Designing a minibinder for a PssE/Cps14G glycosyltransferase

The target is a PssE/Cps14G family polysaccharide biosynthesis glycosyltransferase from Lactobacillaceae.

Target sequence: MIFIVLGSQKFQFNRLLKYIDELISENKIMGTVVAQCGHSDYTPQNYKGVPFYNQDEFKRIVSDADIIITHAGTGAIITALKNNKKVIAMPRLKDYAEHVDNHQIQIVKNFVKKNYILEAHDKDSLLKGISNIKNHQFAKFKSNNSAYINTIKDFLINE

Starting binder sequence: MTKYEILKIIFEELLKNGDLEKFKEVLRAVIADYNRQEKAFKDAGYADIDAYEKFYNEGEGIFKLALEYIAKFRQ

All structures and binding outcomes here are computed predictions, not measurements.

The binder's Y56 rests against target K142, S143 and N145 and hydrogen-bonds to the backbone of S143 through N145. What does Y56F do to binding? Predicted binding is about unchanged, and tyrosine stays. F56 lies along the same stretch without those hydrogen bonds, suggesting that the ring matters more than its hydroxyl here.

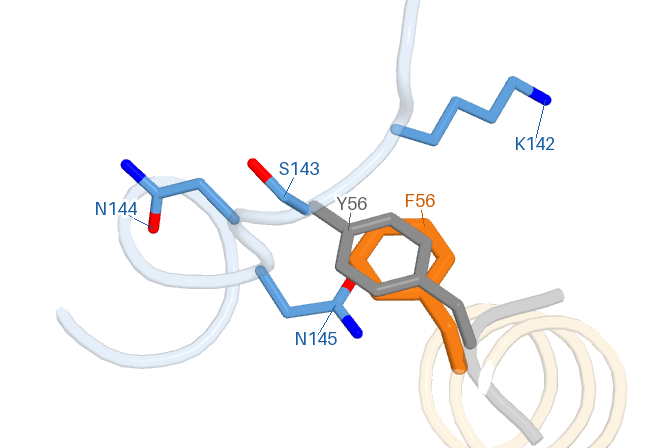
Y56F beside target K142, S143, N144 and N145, with the old side chain gray, the new one orange and target residues blue. Each close-up shows one of several predicted models, with close polar atoms joined by dashes; a bond that most other predictions lack is treated as absent in the text.

The binder's Y52 hydrogen-bonds to target K82. Would Y52F help or hurt? It is predicted to help, and this candidate becomes the working design. F52 trades the hydrogen bond for packing against target T74 and I78, which may suit a less polar ring in this pose.

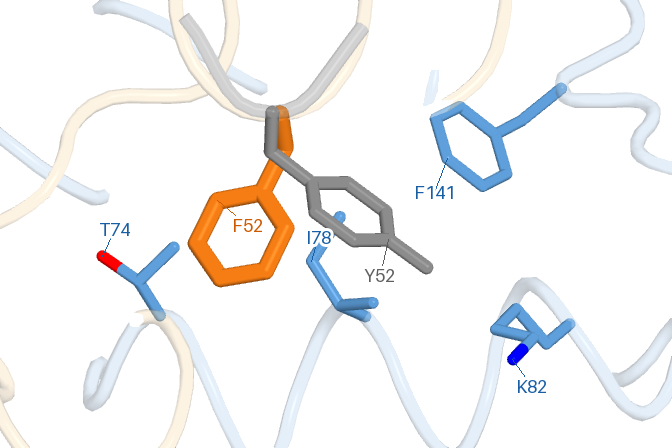
Y52F with target T74, I78, K82 and F141.

The backbone of binder loop residue A47 hydrogen-bonds to target T74. Is it true that A47V binds about as well as the working design? No, it is predicted to bind worse, so alanine remains. V47 has no lasting target contact; perhaps its branched side chain disfavors the loop shape that allowed the bond.

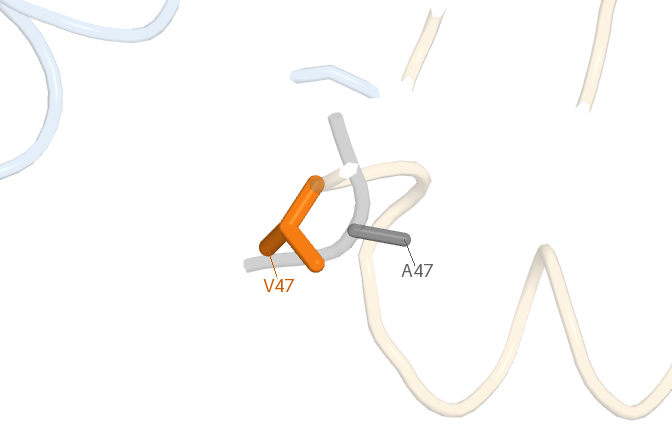
The A47V replacement in the binder.

The binder's I6 has no regular target partner, I49 touches target N110, F111, K114, Y116 and F141, and F52 touches T74 and I78. Do I6E, I49M and F52Y together compromise binding? They don't; predicted binding is far stronger, and all three are carried forward. The binder shifts, placing M49 against target V5, A76 and T79 and Y52 against I78 and T79, while E6 stays out of contact. The new seating may explain the gain, but no single replacement can take the credit.

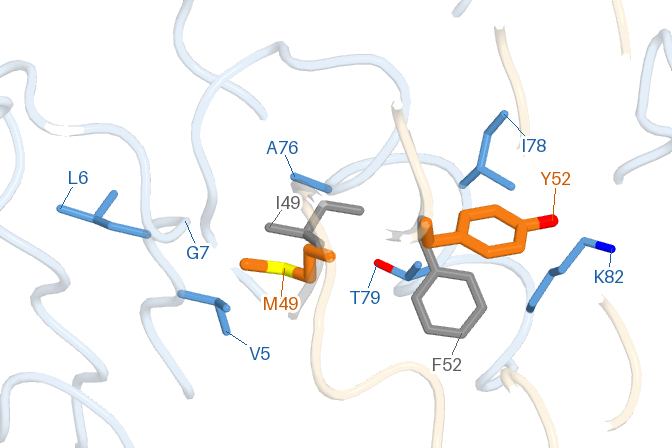
I49M and F52Y near target V5, A76, I78 and T79, with the old binder laid onto the new pose.

The binder's Y56 now touches target T74, I78, S143 and N145 and hydrogen-bonds to the backbone of N144 and N145. How does Y56H alter the interaction? The modelled interaction is greatly diminished, and tyrosine is retained. H56 still meets I78 and N145 but loses the bonds to the target backbone. Its smaller, more polar ring probably fills the site less well.

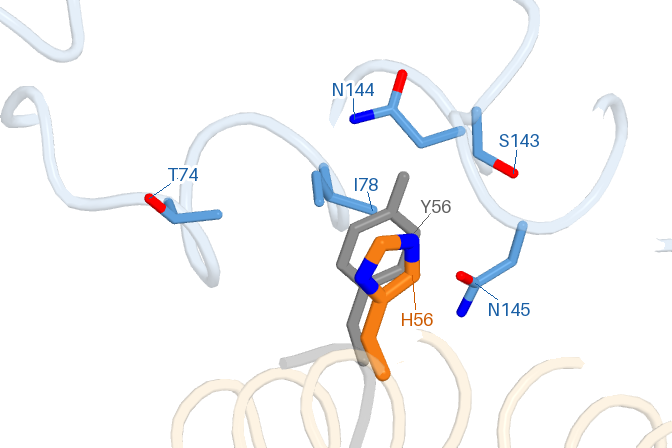
Y56H with target T74, I78, S143, N144 and N145.

G59, in the binder's third helix, only grazes target N145. Does G59N leave binding better or worse? Far worse in the prediction, so glycine stays. N59 also just brushes N145, but the pose moves, separating binder D43 and A44 from target K59 and Q55. There may be too little room for asparagine, though its own contacts don't establish that.

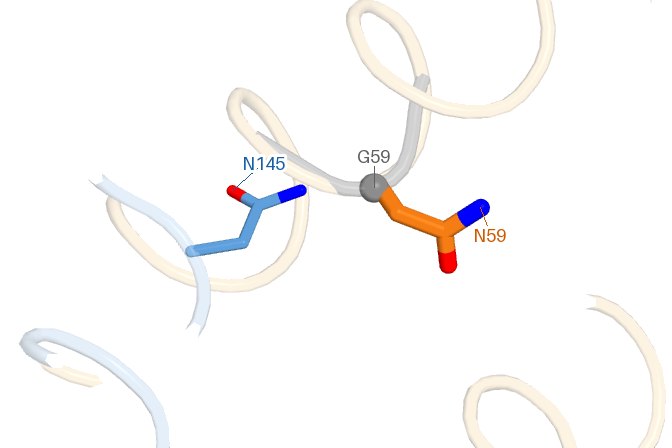
G59N near target N145, with the old binder overlaid on the new pose.

The binder's N57 makes only glancing contact with target T74. What is the outcome of N57L? Computed binding is essentially unchanged, and the replacement is not adopted. Leucine is just as peripheral, so its nonpolar surface probably finds little to cover.

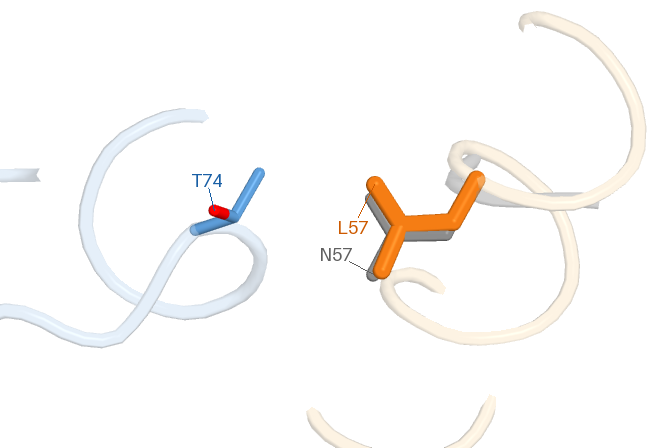
N57L beside target T74.

The binder's D43 hydrogen-bonds through its backbone to target K59, D50 bonds to target S8, and E53 bonds to the backbone of target T74 and G75. Would D43H, D50A and E53I together help or hurt? They are predicted to hurt badly and are dropped. H43 keeps its bond, but A50 scarcely reaches S8, and I53 offers only packing. Lost hydrogen bonds are a likely cause, although the three effects cannot be separated.

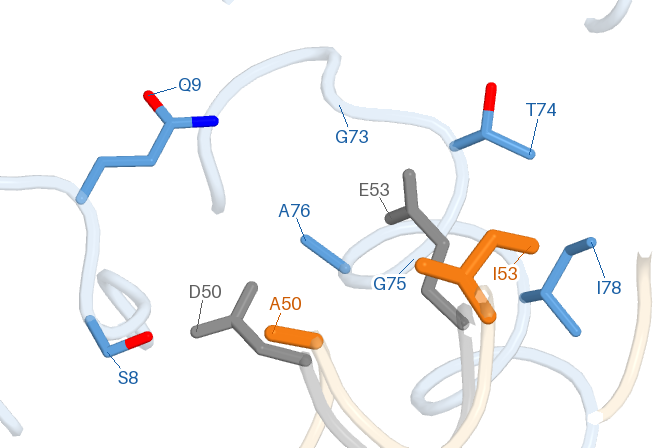
E53I and D50A near target S8, Q9, T74 and G75.

The binder's E38 forms a salt bridge with target K82. Does E38M bind about as well as the working design? No, its predicted binding is far worse, and glutamate stays. M38 finds no stable partner, and the binder shifts, losing contacts with target Q55, K59 and N83. The charge pair probably helps hold the pose.

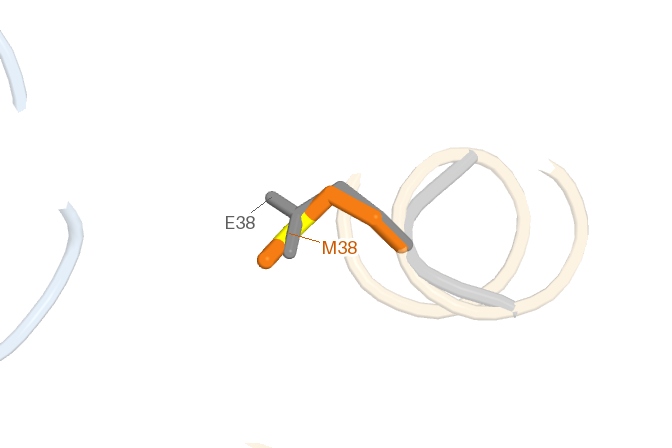
E38M, with the old binder laid onto the new pose.

K42, in the binder's second helix, has no persistent target contact. Does K42S compromise binding? It doesn't; it strengthens predicted binding and joins the working design. S42 is also out of contact, while binder M49 gains target G7 and leaves T79. These small changes don't explain the improvement.

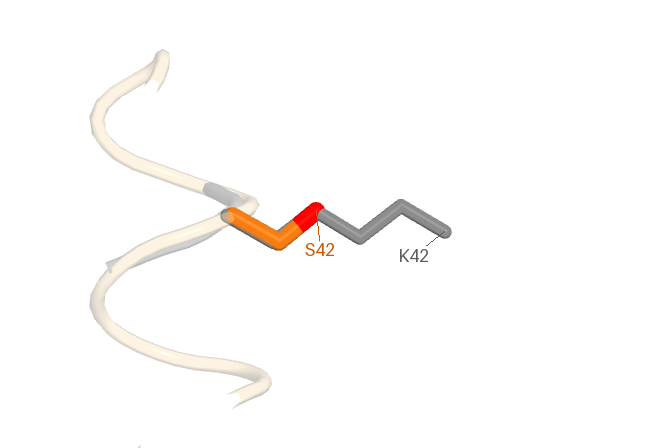
The K42S replacement in the binder.

How does E38D, which shortens the binder side chain paired with target K82, alter the interaction? The predicted interaction is about the same, and E38 is kept. D38 preserves the salt bridge, and binder Y52 gains a hydrogen bond to K82. Set beside the methionine result, this suggests that charge matters more than length.

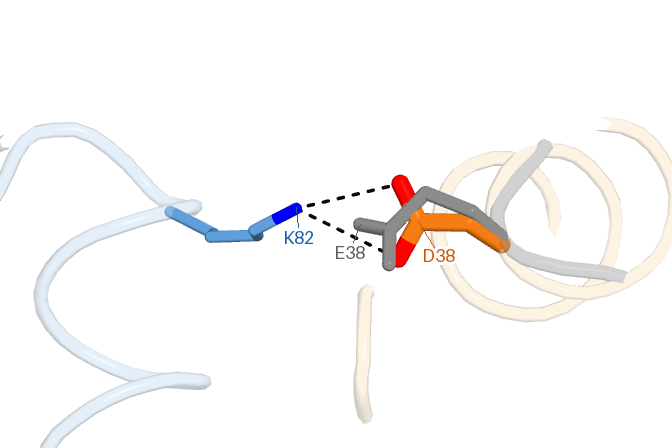
E38D beside target K82.

The binder's L20 touches target F155, D50 hydrogen-bonds to the side chain and backbone of target S8, and E53 bonds to the backbone of target T74 and G75. Do L20I, D50T and E53T leave binding better or worse? Far worse, as modelled, and none is kept. I20 still touches F155 and T50 still bonds to the S8 side chain, but T53 merely rests on G75. Threonine may lack the reach or charge to engage the target backbone, though no replacement is tested alone.

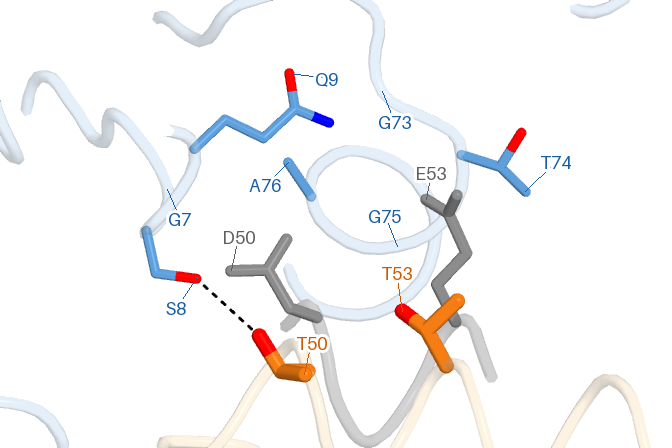
E53T and D50T near target G7, S8, T74 and G75.

The binder's Y46 lies against target T79 and K82, E60 against Y148, and F63 against N145, Y148, I149 and I152. What comes of combining Y46F, E60H and F63Q? Predicted binding is severely impaired, and the candidate is set aside. All three positions keep those neighbors, and new hydrogen bonds link the F46 backbone to target T79 and H60 to target N145. Polar glutamine in a largely hydrophobic patch is a plausible cause, but the other replacements may contribute.

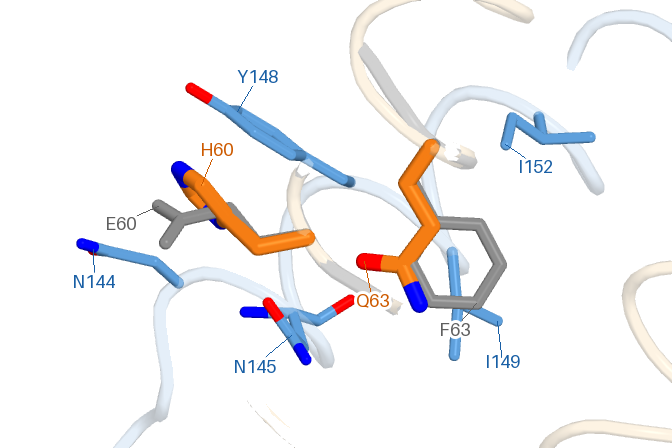
F63Q and E60H with target N145, Y148, I149 and I152.

The binder's Y46 touches target T79 and K82, E53 bonds to target T74 and G75, and I70 touches target I152 and F155. Would Y46L, E53G and I70M help or hurt? They are expected to hurt, so the working design stands. L46 keeps its partners and M70 adds target T151, but G53 hardly reaches G75. Glycine removes hydrogen bonds and can loosen a helix, which may account for part of the combined loss.

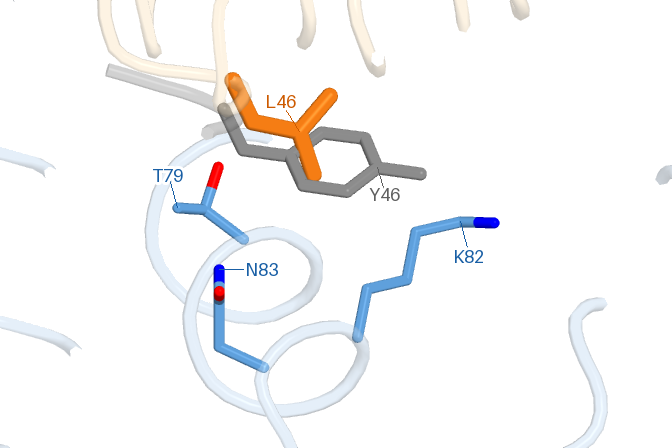
Y46L with target T79, K82 and N83.

The binder's Y56 spans target T74, I78 and the stretch from S143 to N145. How does Y56M alter the interaction? The computed interaction is sharply diminished, and tyrosine stays. M56 retains only packing with I78 and a bond from its own backbone to N145. A flexible chain apparently cannot stand in for a broad aromatic ring.

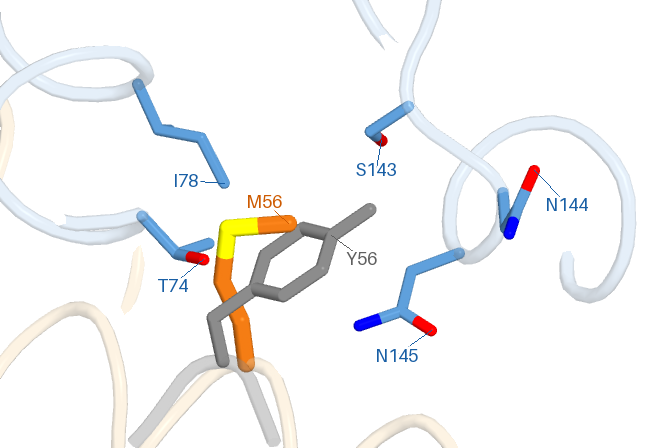
Y56M with target T74, I78, S143, N144 and N145.

The binder's N35 skims target I149, E38 pairs with target K82, and M49 sits against target V5, L6, G7 and A76. Do N35D, E38D and M49N leave binding better or worse? Neither; predicted binding looks about equal, and they are not adopted. D35 remains marginal, D38 keeps the salt bridge, and N49 touches target A76 and T79. Methionine therefore seems dispensable, unless the other replacements mask a cost.

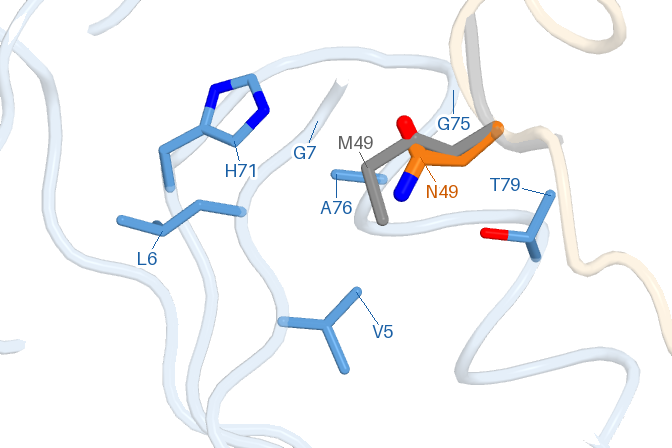
M49N near target V5, L6, G7, A76 and T79.

The best design overall carries I6E, K42S and I49M, with position 52 back at tyrosine, and is predicted to bind far better than the start.

Final binder sequence: MTKYEELKIIFEELLKNGDLEKFKEVLRAVIADYNRQEKAFSDAGYADMDAYEKFYNEGEGIFKLALEYIAKFRQ

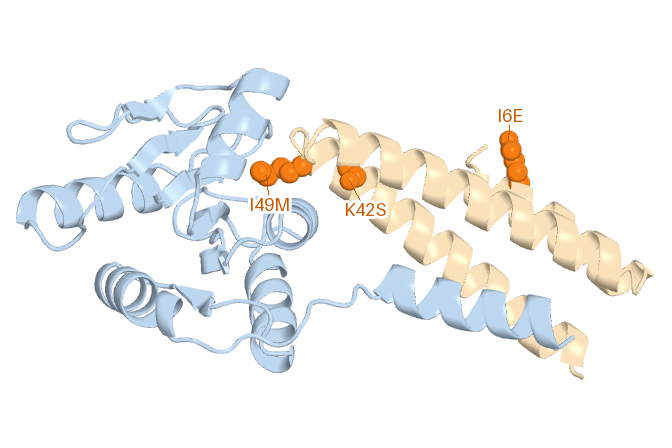
The final complex, with the target pale blue, the binder pale orange and side chains that differ from the start as orange spheres.

What does this target want from a binder? The predictions favor a hydrophobic face against the target helix bearing Y148, I149, I152, F155 and L156. Binder L20, F23, L27, I31, F63, L67 and I70 supply it, though none is tested alone. They also favor a six-membered aromatic ring at binder position 56, an acidic side chain at 38 for target K82, and probably hydrogen-bond acceptors like D50 and E53 that reach the target backbone at S8, T74 and G75. Binder Y46, M49 and Y52 cover the target surface around V5, A76, I78 and T79, with some apparent latitude at 49.

The predictions argue against histidine or methionine at binder position 56, methionine at 38, asparagine at 59 and, in the earlier pose, valine at 47. Less certainly, because the evidence comes from combined replacements, they disfavor removing the acids at 50 and 53 or making 63 polar.